Side-chain choices in a minibinder for a RelE/ParE toxin

The target was a RelE/ParE family toxin from a type II toxin-antitoxin system in Sphingobacteriaceae. The site centred on its N-terminal strand, along with neighbouring strands, loops and helices.

Target sequence: MPNTVIISSLAEKELQDSFDWYEEQRIGLGKRFLNQIEASIAAVANNPKSYPVKVGPYRQYVVSTFPFVIVYEYIAEGELVYILHIFHASQSPVKKLRRR

Starting 72-residue minibinder: MKRLRVRLPMPPEAAREYLRELRELAEAKGLDGVTIYLRDEPLEDPEANRAFFQRLMRRLRGAEVGPEGITV

A model of the two together, with the target as the first chain:
Amino acid sequence: MPNTVIISSLAEKELQDSFDWYEEQRIGLGKRFLNQIEASIAAVANNPKSYPVKVGPYRQYVVSTFPFVIVYEYIAEGELVYILHIFHASQSPVKKLRRR
Amino acid sequence: MKRLRVRLPMPPEAAREYLRELRELAEAKGLDGVTIYLRDEPLEDPEANRAFFQRLMRRLRGAEVGPEGITV
Repeated sequence: MPNTVIISSLAEKELQDSFDWYEEQRIGLGKRFLNQIEASIAAVANNPKSYPVKVGPYRQYVVSTFPFVIVYEYIAEGELVYILHIFHASQSPVKKLRRR
Repeated sequence: MKRLRVRLPMPPEAAREYLRELRELAEAKGLDGVTIYLRDEPLEDPEANRAFFQRLMRRLRGAEVGPEGITV
């Protein structure tokens, strides 16, 4: 069985907010966004060690069609992918730090 | 791909205790994997977490597999 995926409550909220934003731009665009996110999650679940480690234990997957990044940790002991964030690339860490 | 998708009102460490049972159920139902969505309002009491999980498992055992799997 492929790796189990746990999606944090923060990532789920980020996903819902992004879906709503895309639907406000064009009806049906949110669905296309979700389909790409689902494909990205599947890619991570199947090959969790294939993507670069960025900070501590956290890896990043760059979504190919939408400007989004999936931040996750691979926990080998449980055959587990823990998805911490799904956020828009324009929300860079520098930009977020300046807002603190 | 047909997946078991569940929402658990638990912190990640508590939810990890139930992975084996969820994987076994998904396999018995012929599903391809498990996705767990954590919720903002975790149950603080281990007994409450177990009770919630047992009720969830009873619903899942009776659920029919749809085109995308099972979602609860």

The binder's second strand paired with the target's Val5 to Ile7, and its first helix lay alongside. All structures and outcomes here were computed, not measured. Each candidate added binder mutations to the baseline, the best design up to that point.

The first candidate, Arg16→Ile/Val34→Ser, was predicted to be an impaired binder. In the helix, Ile16 lost arginine's contact with target Leu80. In the strand, Ser34 kept its backbone hydrogen bond but no longer rested against target Thr4. Either loss of packing could have mattered.

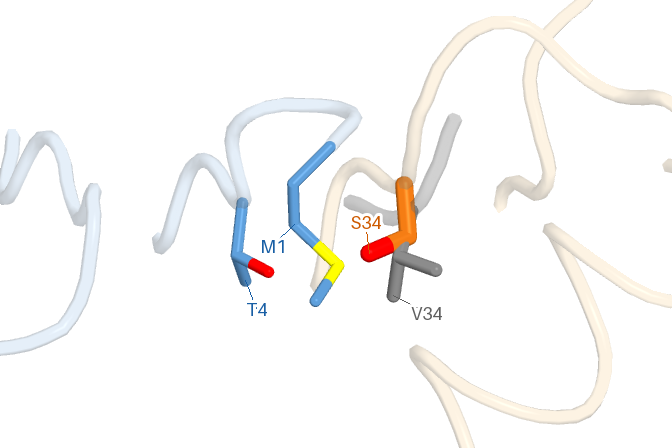
Val34→Ser near target Met1 and Thr4, with the old side chain gray, the new one orange and target residues blue. Throughout, dashed lines are the polar contacts of just the one model drawn; the text goes by what most predictions agree on, which may be fewer bonds.

Val34→Leu/Arg39→Asp sharply reduced predicted target engagement. Leu34 kept valine's contacts and added a backbone hydrogen bond to target Asn3, while loop position 39 still only grazed target Ser9. The contacts did not explain the drop.

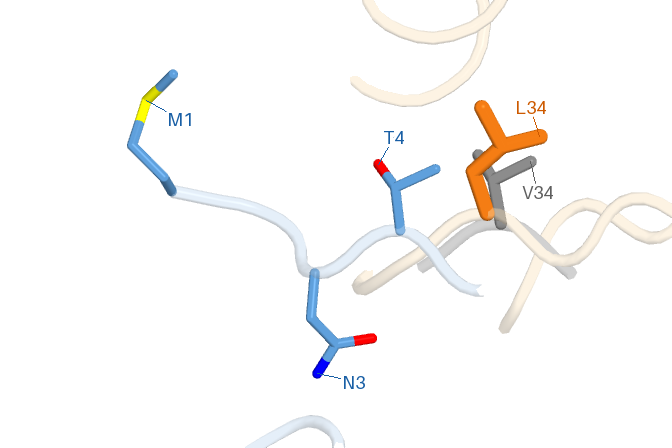
Val34→Leu beside target Met1, Asn3 and Thr4.

For Glu27→Pro/Gly33→Ile, predicted binding was down. Pro27 settled against target Met1, loop residue Ile33 made only glancing contacts, and the binder's N-terminus gained contacts with target Glu38 and Ala42. However, binder Arg23 lost its hydrogen bonds to the backbone of target Gly78 and Glu79. Proline may have strained the helix, or the loop may have needed glycine's flexibility.

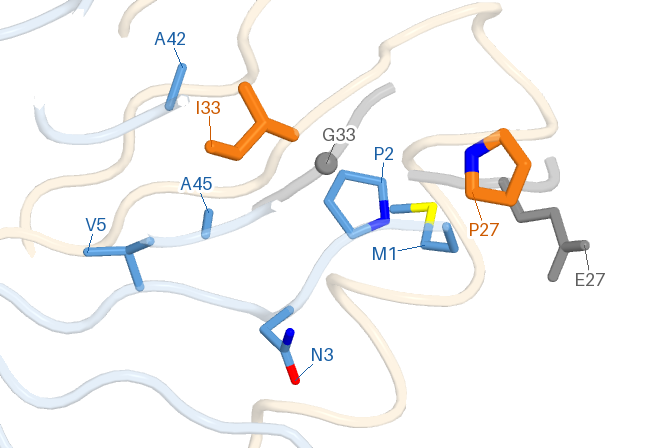
Glu27→Pro and Gly33→Ile with target Met1, Asn3, Val5, Ala42 and Ala45.

Asp32→Met/Arg39→Glu seemed to leave predicted affinity about where it was, and the baseline stood. Both loop positions stayed at the fringe of the interface. Binder Arg16 gained a salt bridge to target Glu77, perhaps offsetting the contacts that binder Arg23 lost with target Gly78 and Glu79, and binder Leu38 with target Ser8.

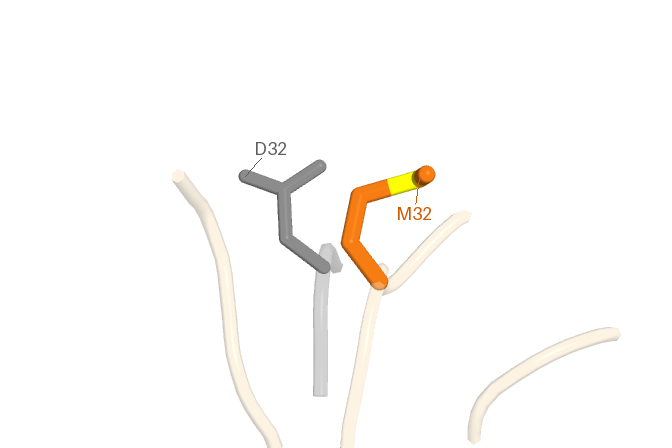
Asp32→Met, with no target residue close enough to draw.

The computed verdict on Asp32→Lys/Leu38→Tyr was a weaker binder. Lys32 remained peripheral, while Tyr38 in the strand added packing against target Ile7 and Tyr82 and a hydrogen bond to the latter. Leucine's backbone bond to target Ile7 disappeared, as did binder Arg23's bonds to target Gly78 and Glu79. The larger ring may have gained its contacts at the expense of strand pairing.

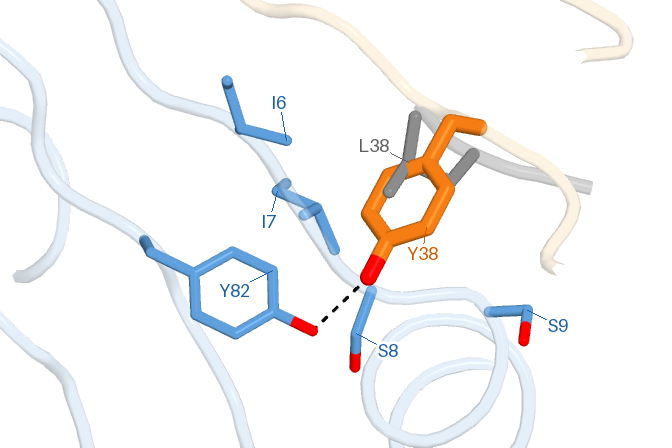
Leu38→Tyr among target Ile6, Ile7, Ser8 and Tyr82.

Leu19→Val/Arg39→Ser improved modelled engagement and became the baseline. From the helix, Val19 kept leucine's contact with target Leu80 and also met target Thr4, suggesting that a compact branched side chain fitted well there. Ser39 only brushed target Ser9. Binder Arg23 traded its bonds to target Gly78 and Glu79 for one to the backbone of target Pro2. Neither mutation was tested alone.

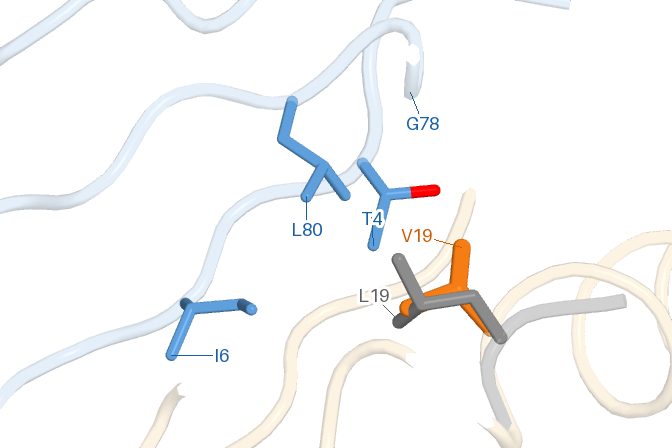
Leu19→Val near target Thr4, Ile6 and Leu80.

With Asp32→Arg/Thr35→Val, predicted binding was up, and both mutations were carried forward. The contacts were unchanged, leaving the reason open. Valine replaced threonine's hydroxyl with a methyl, plausibly a better match for the target's hydrophobic Val5 and Ile7, but the charge reversal in the loop could also have contributed.

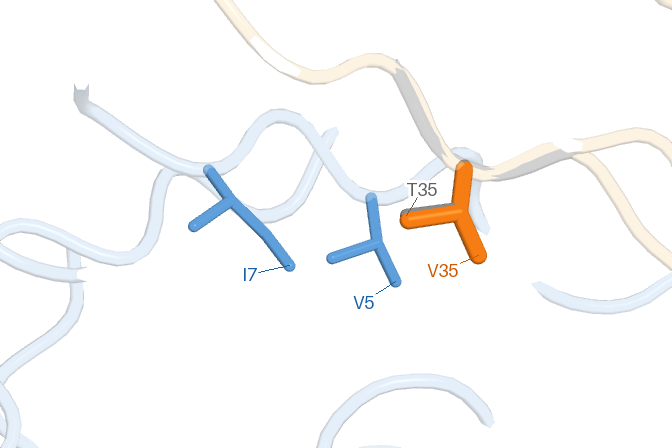
Thr35→Val beside target Val5 and Ile7.

Arg16→Glu/Ala26→Leu appeared to leave predicted affinity far lower. Arg16 had lain against target Ile75 and Leu80, whereas Glu16 reached only the latter. Its negative charge may also have been unwelcome near target Glu77. Farther along the helix, Leu26 hardly met target Met1, much like alanine.

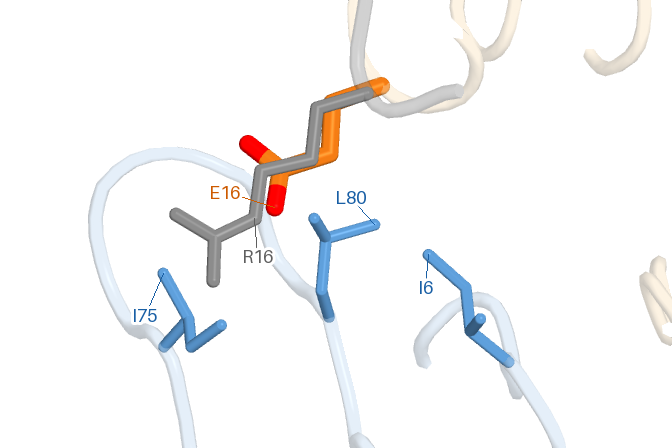
Arg16→Glu with target Ile6, Ile75 and Leu80.

Ile36→Gly/Leu38→Ala came out as a severely impaired binder in the prediction. Both strand positions kept their backbone hydrogen bonds but lost their packing against target Ile6, with Ala38 leaning on target Ser8 instead. Binder positions 23 and 36 also let go of target Thr4, and binder Val35 of target Val5. Strand pairing apparently needed the support of hydrophobic side chains.

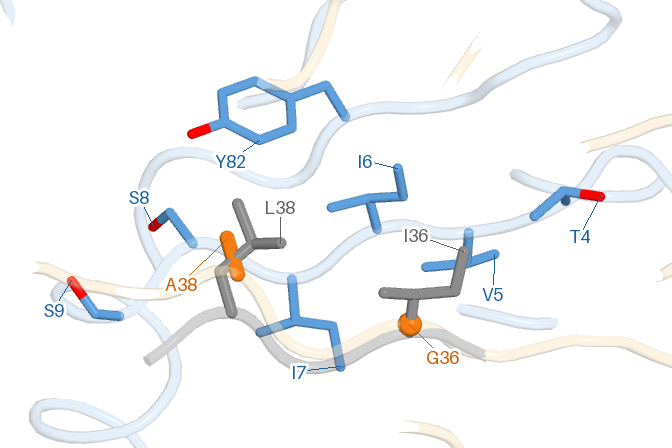
Ile36→Gly and Leu38→Ala along target Thr4 to Ser9, with target Tyr82.

Arg23→Asp/Leu31→Lys greatly reduced computed engagement, and the binder could not be placed reliably. In the baseline, Arg23 had reached from the helix to touch target Met1, hydrogen-bond to target Pro2 and Thr4, and form a salt bridge with target Glu79. A short, acidic aspartate seemed ill suited to that job, though charging loop position 31 may also have hurt.

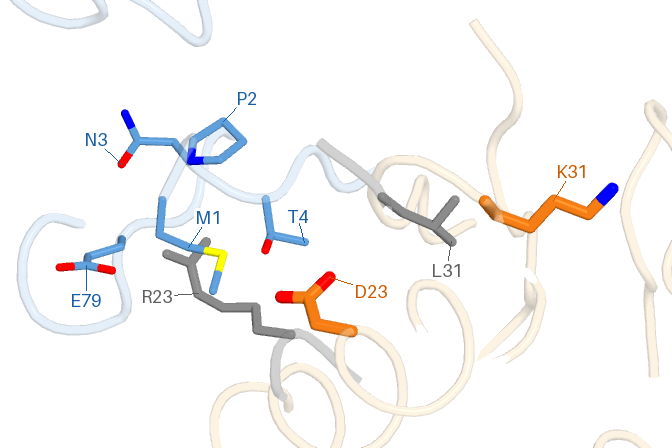
Arg23→Asp and Leu31→Lys with target Met1 to Thr4 and Glu79.

For Arg23→Leu/Asp40→Asn, predicted binding was down steeply. Leu23 rested against target Asn3 but had no polar group to replace arginine's bonds. In the loop, Asn40 lost aspartate's hydrogen bond to target Ser9. New contacts from binder Val34 and Leu38 evidently did not compensate.

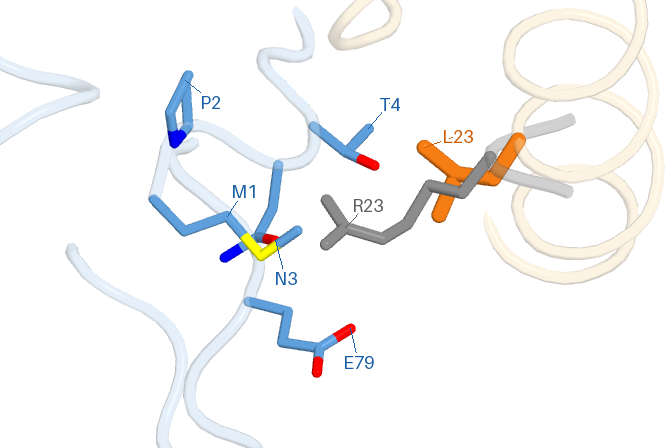
Arg23→Leu near target Met1 to Thr4 and Glu79.

Arg23→Met/Ile36→Val seemed to leave modelled affinity much lower. Methionine, long but uncharged, only skimmed target Met1 and Thr4. The smaller Val36 kept the strand pairing and its contact with target Ile6, but no longer reached target Thr4. These losses probably outweighed a new salt bridge between binder Arg5 and target Glu38.

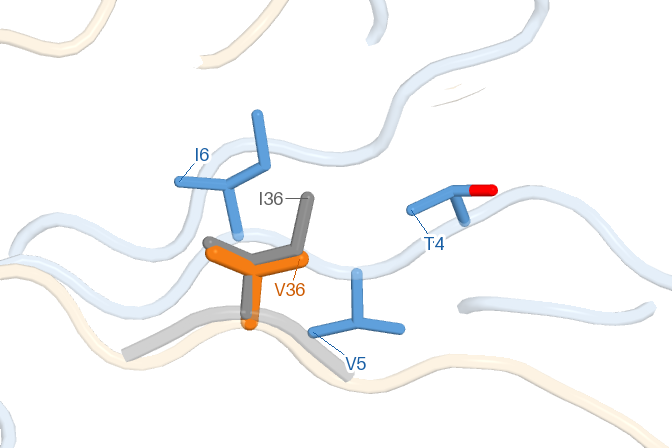
Ile36→Val beside target Thr4, Val5 and Ile6.

The predicted verdict on Val34→Phe/Tyr37→Lys was a far weaker binder, with no dependable placement on the target. Val34 had sat against target Thr4, and Tyr37 against target Ile7 and Glu12. Phenylalanine may have crowded the paired strands, or lysine may have been a poor substitute for a flat aromatic surface.

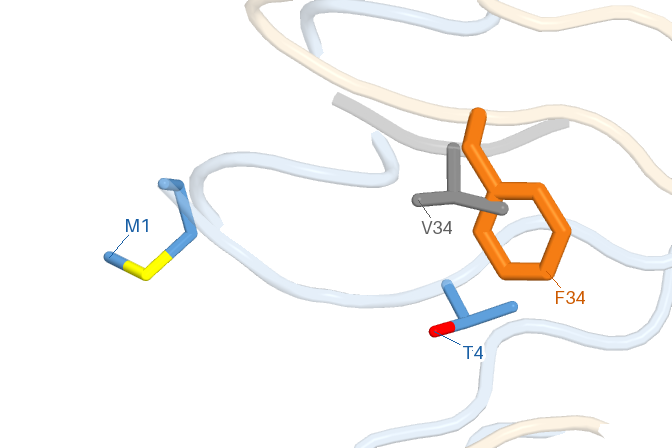
Val34→Phe near target Met1 and Thr4.

Arg23→Trp/Leu38→Tyr cut expected engagement far below the baseline. The modelled complex was too uncertain to reveal new contacts. Tryptophan could not have supplied arginine's salt bridge, and Tyr38 had earlier come with a lost backbone bond, so either could have been responsible.

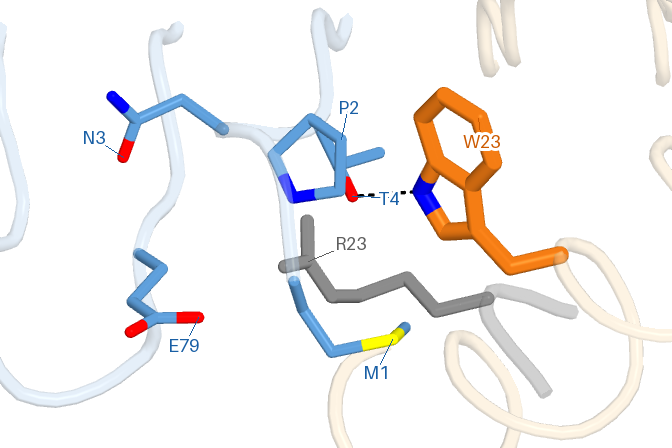
Arg23→Trp with target Met1 to Thr4 and Glu79.

The call for Arg23→Ile/Arg32→Trp was that predicted binding fell. Ile23 preserved the packing against target Met1 but none of arginine's polar bonds, while Trp32 stayed at the margin. Packing alone appeared insufficient at position 23.

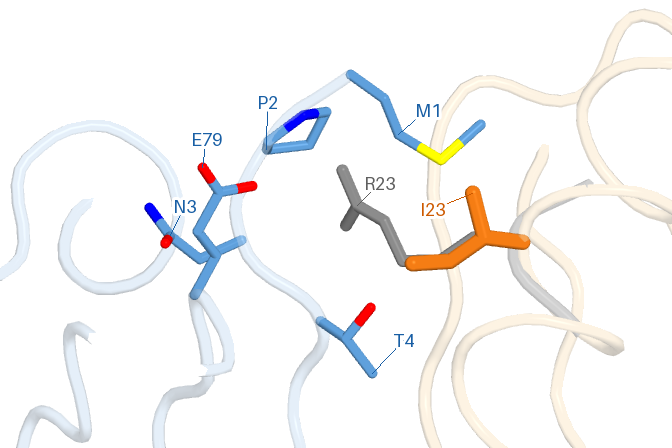
Arg23→Ile beside target Met1 to Thr4 and Glu79.

Arg7→Leu/Asp40→Pro appeared to leave computed affinity far lower. In the binder's first strand, Leu7 gave up the salt bridge to target Glu12, and in the loop, Pro40 lost the hydrogen bond to target Ser9. Either polar link may have mattered more than the salt bridge gained between binder Arg5 and target Glu38.

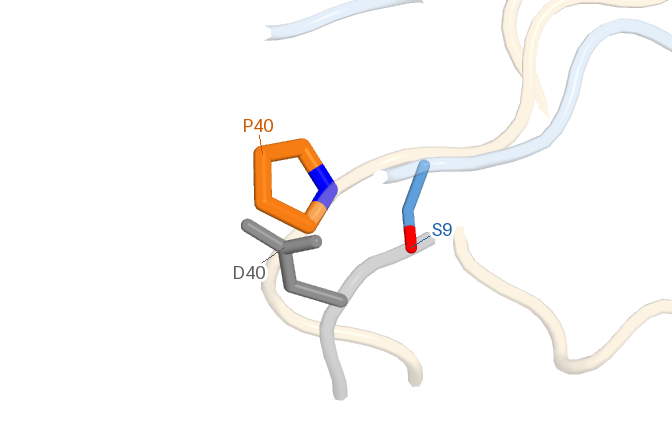
Asp40→Pro next to target Ser9.

Pro11→Arg/Pro12→Leu was predicted to be an improved binder, and both mutations were kept. In the helix, Leu12 retained proline's contact with target Tyr82 and extended to target Ile6, plausibly covering more hydrophobic surface. Binder Arg16 also gained a salt bridge to target Glu77. Arg11, in the preceding loop, made no lasting target contact but may have helped indirectly.

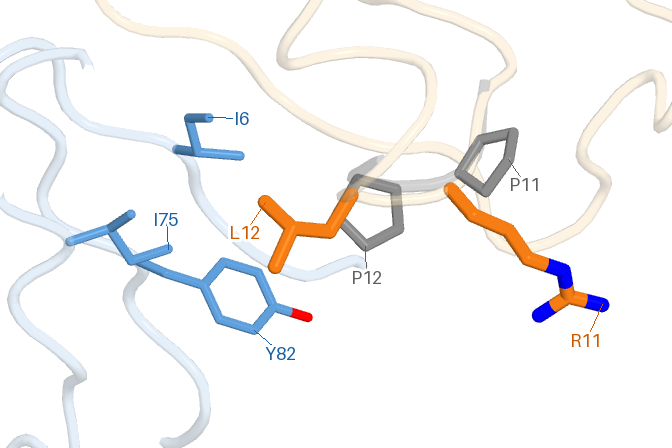
Pro11→Arg and Pro12→Leu with target Ile6, Ile75 and Tyr82.

That candidate was the best overall, ranking far above the start with a confidently predicted interface. It carried Pro11→Arg/Pro12→Leu/Leu19→Val/Asp32→Arg/Thr35→Val/Arg39→Ser.

Final sequence: MKRLRVRLPMRLEAAREYVRELRELAEAKGLRGVVIYLSDEPLEDPEANRAFFQRLMRRLRGAEVGPEGITV

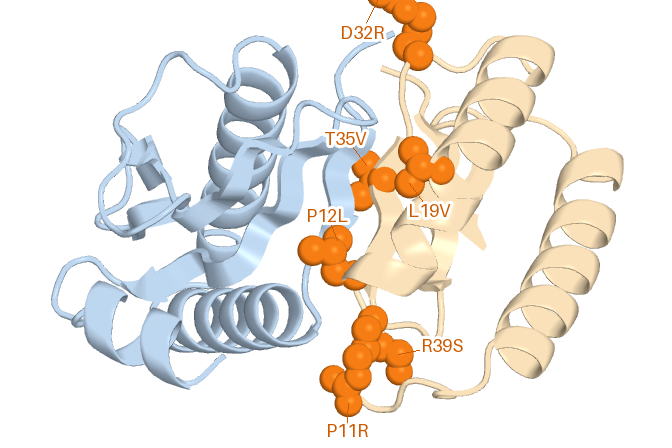
The final complex, with the target pale blue, the binder pale orange and side chains that differ from the start as orange spheres.

The predictions favored a binder strand paired with target Val5 and Ile7 and lined with largely hydrophobic side chains: Val34, Val35, Ile36, Tyr37 and Leu38. In the binder's helix, they favored Leu12 against target Ile6 and Tyr82, and a compact Val19 against target Thr4 and Leu80. Around this core, binder Arg7, Arg16 and Arg23 met target Glu12, Glu77 and Glu79, respectively.

Because mutations came in pairs, lessons about single positions remained inferences. The most consistent was to keep Arg23, since every candidate replacing it ranked lower. The predictions also disfavored candidates that replaced binder Arg7, Arg16, Val34, Tyr37 or Asp40, shrank Ile36, changed Leu38 to alanine or tyrosine, or put proline at helix position 27.